Scientist: The target is an Lrp/AsnC family transcriptional regulator from Paracoccus: MPDATDLRILRQLLADPDASNALLAERAGVTAASLWRRLEKMSETGVISAVQNQIDWRALGWEVQVSLRFTLDKTEPRAFDEFMAAARKVPEVTEIQTFLGSVDLRLSVIARDMAHWQQIYRDRILTLPHVSDSDALMLVSTIKDSQEMAL

The starting minibinder is: GREERRRRLIAEMIAYLRQAEGDFYERHRARIEAGEESPEELARKLRRDAKMLADLRGVIIANYRRKLQ

Structure prediction before any mutation:
Amino acid sequence: MPDATDLRILRQLLADPDASNALLAERAGVTAASLWRRLEKMSETGVISAVQNQIDWRALGWEVQVSLRFTLDKTEPRAFDEFMAAARKVPEVTEIQTFLGSVDLRLSVIARDMAHWQQIYRDRILTLPHVSDSDALMLVSTIKDSQEMAL
Amino acid sequence: GREERRRRLIAEMIAYLRQAEGDFYERHRARIEAGEESPEELARKLRRDAKMLADLRGVIIANYRRKLQ
């Protein structure tokens, strides 16, 4: 479990992701060695799941982003396993999430343009197994994407 | 100009909608011709595929509605 010092480090990291490790250590009140060790441990244990730049996919030419929602046939005991195995093979699927509620799974899909989207849909999405219901929402914009909750 | 761009985008949208429908018909035609499924299985799969095609059509329309604004 992260301790109070780890939480201070996380707050400073979220507030200024571009801060050098030296500046981050100073703001969190730890030595550089302690910072390095704590960051490494949080990465190994999964508290920090990824350290990467955010990419605007539309700026790179990925003009279509779709959120797909699925409900599976739950009378099939292998429905979730087989669906997830198939979905994982689709390179353009960037996120797979499961839910408790009216929707069982959600996929985030990116495509370069509408022609590419239709190709992915025809060849990869229509072939997903055990789908009993679906819905598709085109992503227009992301208004807020912050983890700076009060820790 | 603006009217020409609008006309071009509508034509593109219609072309993509036609392609989506063609893909749908090809899947169902091939499945029906294979004749390997019970009427109940075929009906269930056709209903699922029809919903997924409607979803695809909805994304196409949403994309071009945004571009036409």

Colleague: All the structures and effects on binding discussed here are computed predictions, not laboratory measurements.

Scientist: In the binder's second helix, D55 hydrogen bonds to target S134 and the backbone of D135, and touches A136, though it sits near D135's negative charge. What does D55L do?

Colleague: Computed binding goes down sharply, so the starting design remains our reference. The variant has no reliable bound pose. In this setting, the hydrogen bonds may matter more than the charge repulsion.

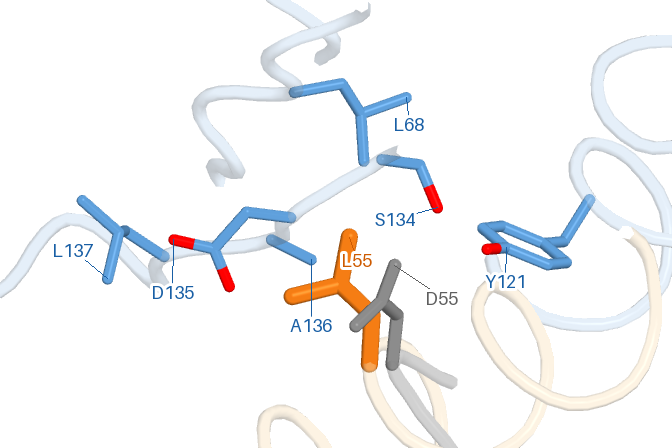
D55L overlaid on the reference pose near target S134, D135 and A136, with the old side chain gray, the new one orange and target residues blue. Dashes in these pictures mark polar contacts in a single prediction; the text goes by what most predictions agree on, which may be fewer bonds.

Scientist: A20, in the binder's first helix, only grazes target Q118. How about A20Y?

Colleague: It is predicted to bind far worse. Its placement is uncertain, but there may be too little room for a ring.

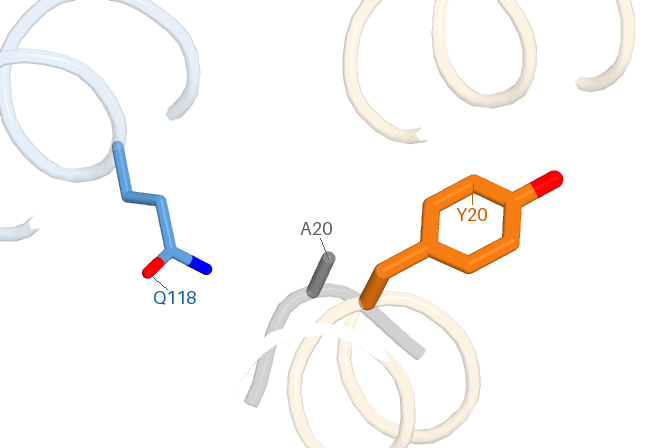
A20Y beside target Q118.

Scientist: Binder N63, in the second helix, rests against target M114 and M138. What happens with N63Y?

Colleague: Predicted affinity is higher, and this becomes the reference. Tyrosine keeps both methionine contacts, reaches target V64 and E63, and hydrogen bonds to the latter, while binder I60 loses touch with target Q118. The ring probably covers the nonpolar patch more fully while offering a polar tip.

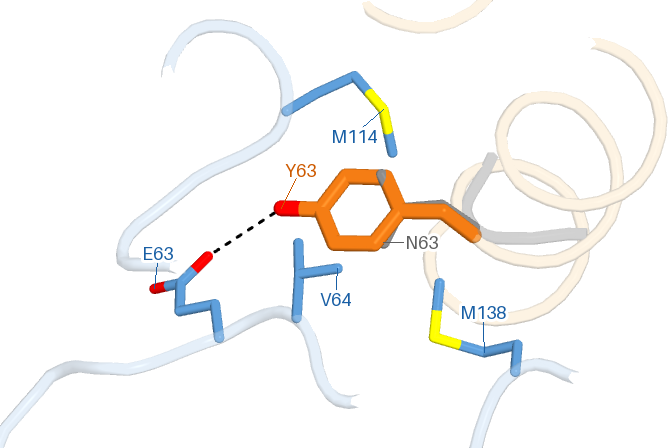
N63Y with target E63, V64, M114 and M138.

Scientist: And Y63L, replacing that ring and its bond to target E63?

Colleague: That is expected to be a much weaker binder. No dependable pose emerges; perhaps a short, branched side chain cannot span the patch.

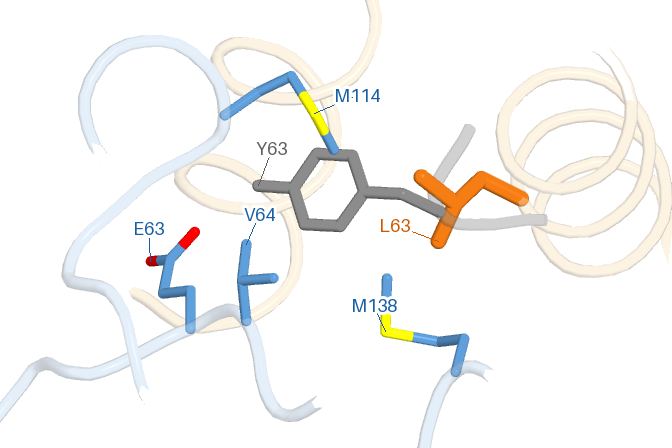
Y63L overlaid on the reference pose near target E63, V64, M114 and M138.

Scientist: R27 in the binder's first helix leans on target L126. What about R27K?

Colleague: Computed binding is essentially unchanged, and R27 stays. Lysine hardly reaches L126, suggesting that this contact contributes little.

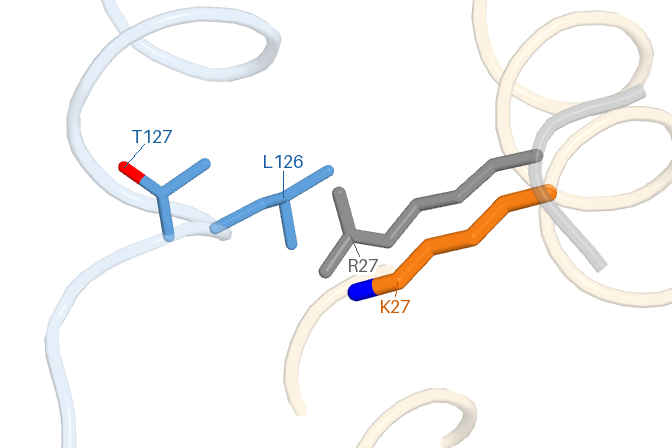
R27K near target L126 and T127.

Scientist: Binder V59, in the second helix, sits against target V66 and W117. How does V59Y fare?

Colleague: Predicted affinity is far lower. The complex is too uncertain to read contacts from, but tyrosine is probably too large for the space valine occupies.

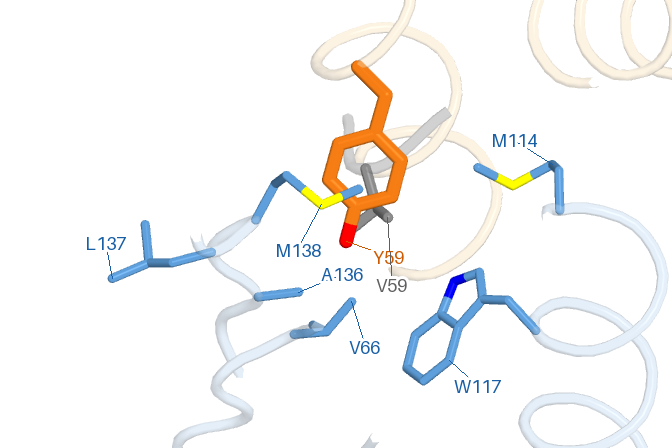
V59Y overlaid on the reference pose near target V66, W117 and M138.

Scientist: Back at binder D55, with its hydrogen bonds to target S134 and D135, what does D55I give?

Colleague: It is predicted to bind much worse and cannot be placed with confidence. Like leucine, isoleucine lacks the polar group that this reference may depend on.

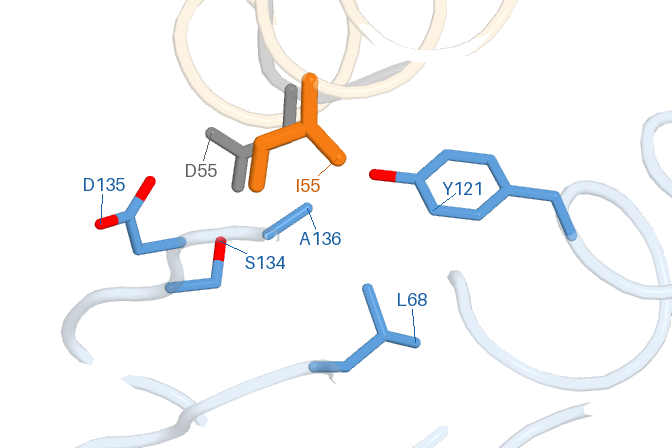
D55I with target S134, D135 and A136.

Scientist: D49 in the binder's second helix has no consistent target contact. What about D49R?

Colleague: Computed binding goes down steeply. There is no trustworthy pose, and the contacts don't explain the loss.

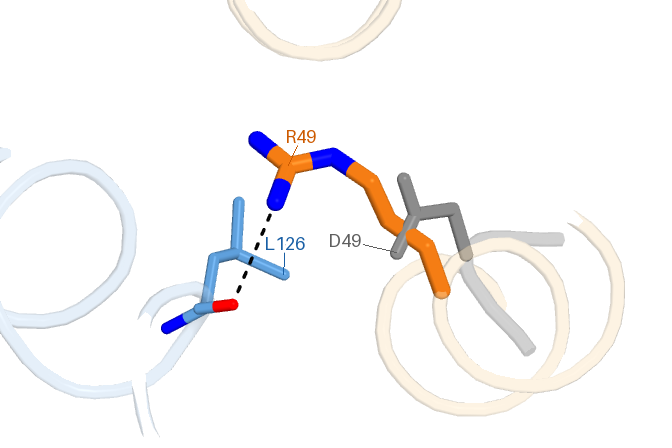
D49R near target L126.

Scientist: Binder F24, in the first helix, lies against target Y121 and L126. What follows from F24D?

Colleague: The variant is expected to be a far weaker binder. Its position is unresolved, plausibly because a charge replaces a ring against a hydrophobic surface.

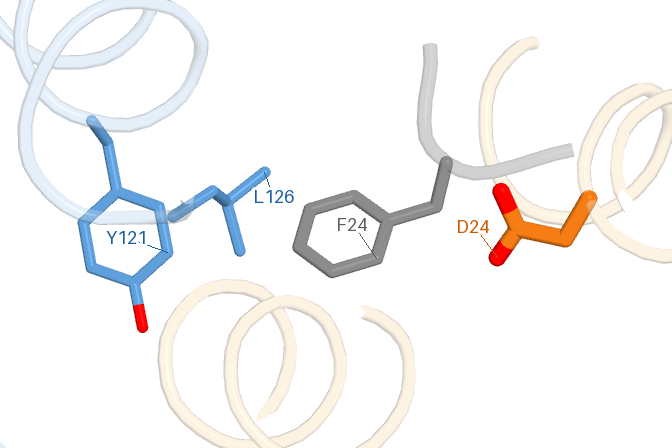
F24D overlaid on the reference pose beside target Y121 and L126.

Scientist: K51 in the binder's second helix hydrogen bonds to the backbone of target S134. And K51N?

Colleague: Predicted affinity is much lower, with no convincing pose. Asparagine may lack the reach and positive charge that suit the target's acidic stretch around D133 and D135.

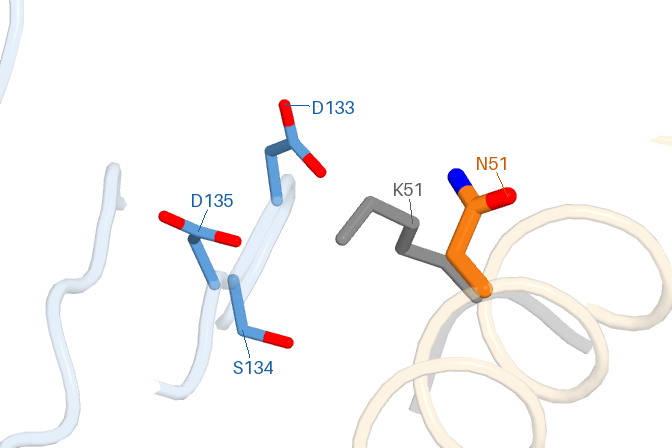
K51N with target D133, S134 and D135.

Scientist: On the same helix, binder L56 touches target W117 and Y121. What does L56N do?

Colleague: It is predicted to bind far better and joins N63Y in the reference. Asparagine still touches Y121 and hydrogen bonds to target W117 and Q118. Binder I60 regains target Q118 and binder R66 meets target R58, while binder Y63 keeps its bond to target E63 but packs against it less. The likely gain is that the amide satisfies polar groups that leucine could only cover.

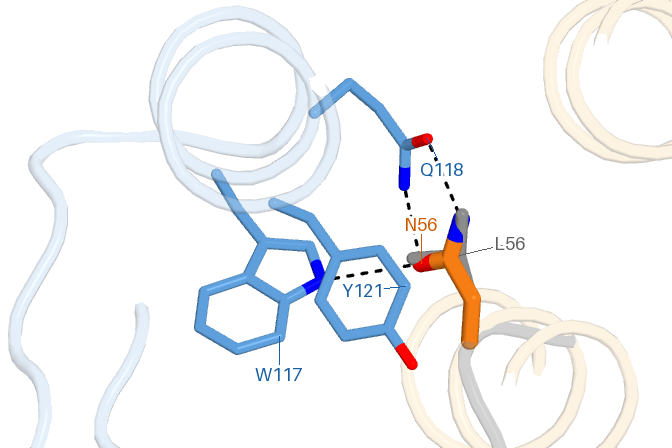
L56N with target W117, Q118 and Y121.

Scientist: Binder Y63 now bonds to target E63 and covers V64, M114 and M138. How about Y63M?

Colleague: Computed binding goes down. Methionine touches all of them but loses the hydrogen bond, and binder R66 parts from target R58. Tyrosine's hydroxyl seems to add something beyond packing.

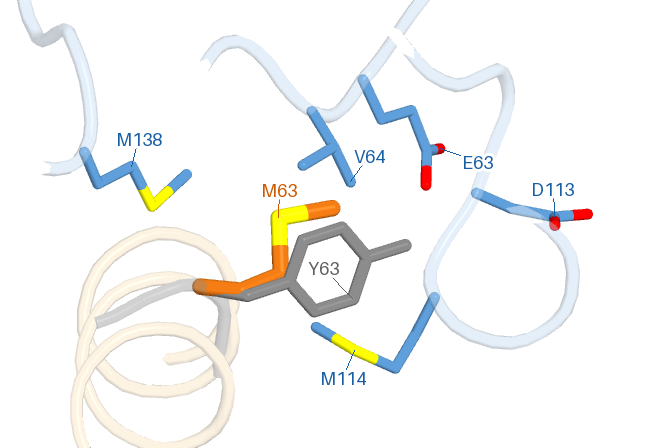
Y63M with target E63, V64, M114 and M138.

Scientist: Binder D55 still bonds to target S134 and D135. What does D55L do in this reference?

Colleague: Here it is expected to be a stronger binder, and the substitution is carried forward. Leucine nestles among target L68, W117, Y121, S134, D135 and A136, without the charge repulsion. Binder R48 gains hydrogen bonds to the backbone of target L126 and L128. Binder K51 shifts to target D133, giving up its S134 bond and a D135 salt bridge.

The same substitution sharply lowered predicted affinity before N63Y+L56N was present. Those substitutions may anchor the helix well enough for it to trade polar contacts for hydrophobic burial, though neither can be credited alone.

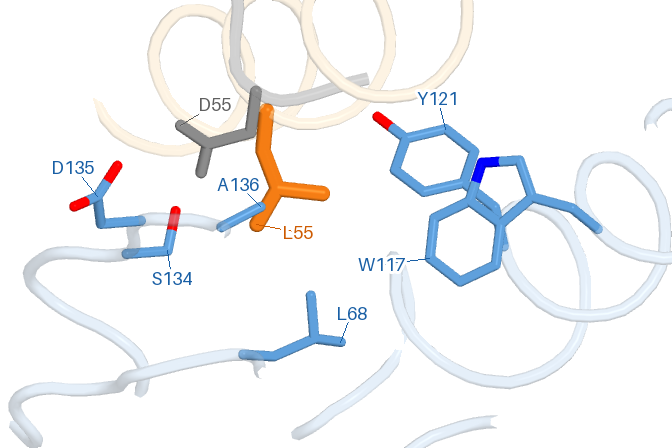
D55L among target L68, W117, Y121, S134, D135 and A136.

Scientist: Binder M52, in the second helix, touches target Y121, L126 and V131, and its backbone bonds to Y121. What about M52Q?

Colleague: Predicted affinity is far lower. The backbone bond survives, but only the packing against L126 remains, and binder R48 loses its bonds to the target backbone. Glutamine is probably too polar for this patch.

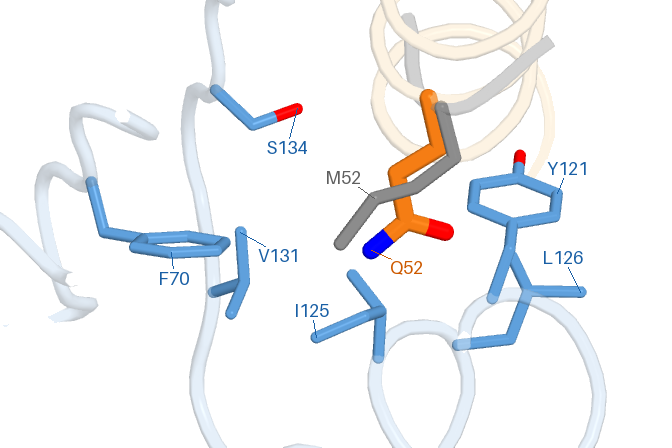
M52Q with target Y121, L126 and V131.

Scientist: Further along that helix, binder I60 rests on target M114. How does I60F fare?

Colleague: It is predicted to bind much worse. Phenylalanine keeps M114 and adds target Q118, so the contacts don't account for the drop. The ring's bulk may be hard to accommodate.

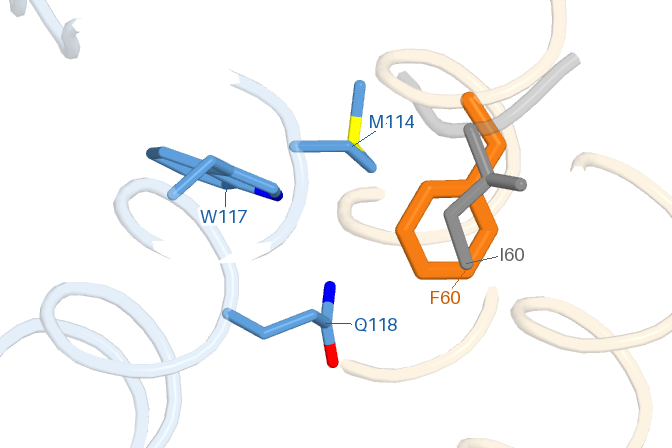
I60F near target M114, W117 and Q118.

Scientist: Q19 in the binder's first helix just brushes target R122. And Q19M?

Colleague: Predicted affinity is about the same, so Q19 stays. Methionine also only skims R122, which suggests a peripheral position.

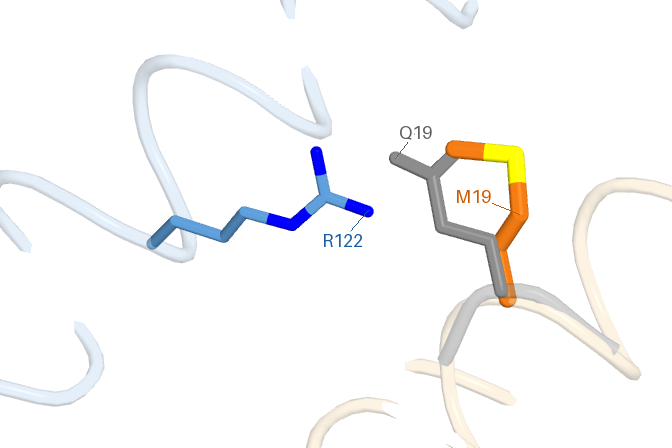
Q19M beside target R122.

Scientist: Returning to binder I60 against target M114, what does I60S give?

Colleague: Computed binding goes down. Serine keeps M114 and bonds to target Q118, and the backbone of binder L53 bonds to target Y121. However, binder M52 no longer packs against Y121, and binder R66 leaves target R58. The new hydrogen bonds apparently don't repay the lost packing.

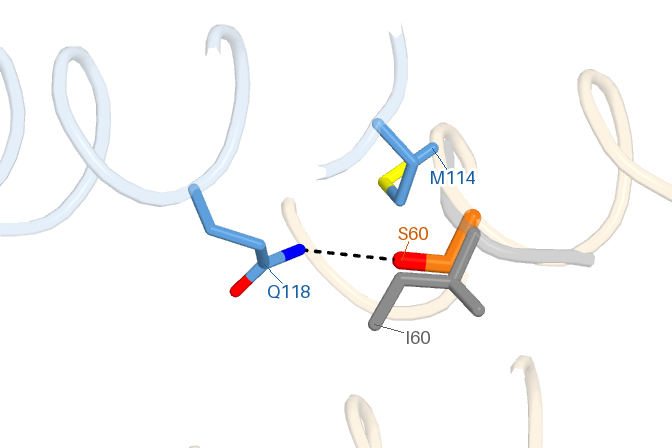
I60S with target M114 and Q118.

Scientist: R48 in the binder's second helix bonds to the backbone of target L126 and L128 and touches V131. What about R48W?

Colleague: That is expected to be a weaker binder. Tryptophan lies against target V131 and S134 but makes neither bond, and binder M52 loses V131. Arginine's long, flexible side chain probably suits the exposed loop backbone better.

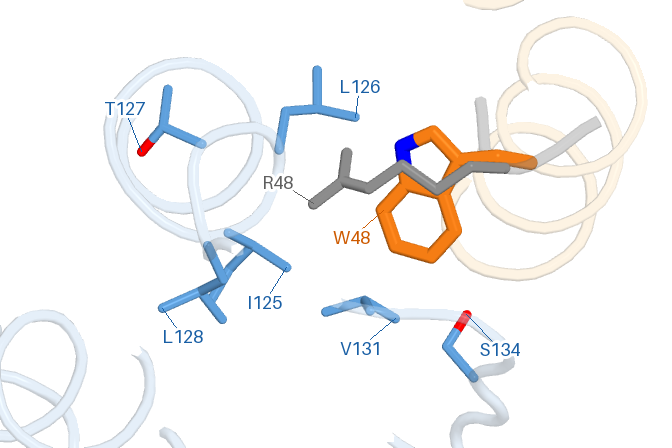
R48W with target L126, L128, V131 and S134.

Scientist: Binder V59 still sits against target V66 and W117. What happens with V59L?

Colleague: Predicted affinity is lower. Leucine keeps both and adds target A136 and M138, but binder L55 loses target W117 and Y121, and binder M52 loses target V131. Extra bulk here seems to unseat the neighbors, consistent with the larger drop for tyrosine.

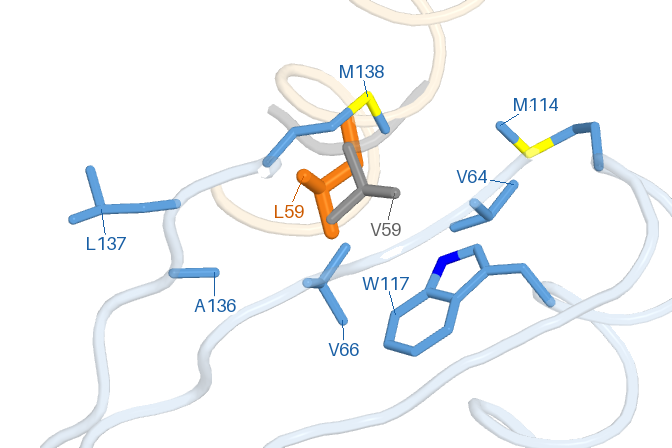
V59L with target V66, W117, A136 and M138.

Scientist: Which design comes out best overall?

Colleague: The one carrying D55L+L56N+N63Y, which has a confidently modelled interface and is predicted to bind far better than the start: GREERRRRLIAEMIAYLRQAEGDFYERHRARIEAGEESPEELARKLRRDAKMLALNRGVIIAYYRRKLQ

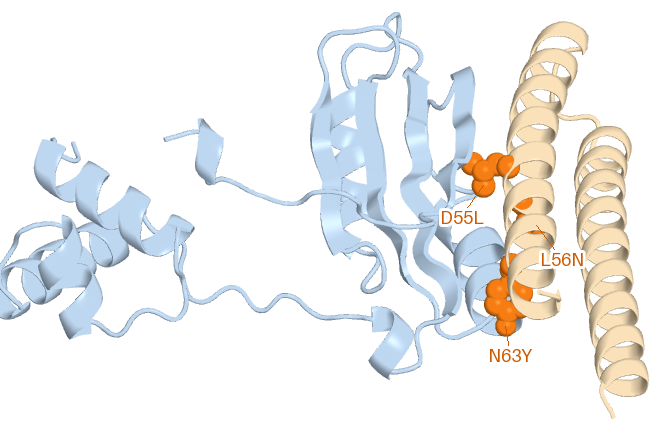
The final complex, with the target pale blue, the binder pale orange and the side chains of D55L+L56N+N63Y as orange spheres.

Scientist: So what does this target want from a binder?

Colleague: The predictions favor an interface carried mainly by the binder's second helix, with a closely fitted hydrophobic center. That means methionine at 52 against target Y121, L126 and V131, a compact valine at 59 against target V66 and W117, and isoleucine at 60 against target M114. Leucine at 55 is favored with N56 and Y63 in place, but not in the starting design.

They also favor well-placed polar groups: asparagine at 56 for target W117 and Q118, tyrosine at 63 for target E63 and the adjoining nonpolar patch, arginine at 48 for the target's loop backbone, and lysine at 51, which ends up in a salt bridge with target D133.

On the binder, they disfavor extra bulk at 20, 59 and 60, polar replacements for F24, M52 and I60, removing the hydrogen bonds of R48 or Y63, shortening K51 to asparagine, and reversing the charge of D49. Added contacts alone don't ensure higher predicted affinity, and a substitution that lowers it can be worth revisiting once its neighbors change.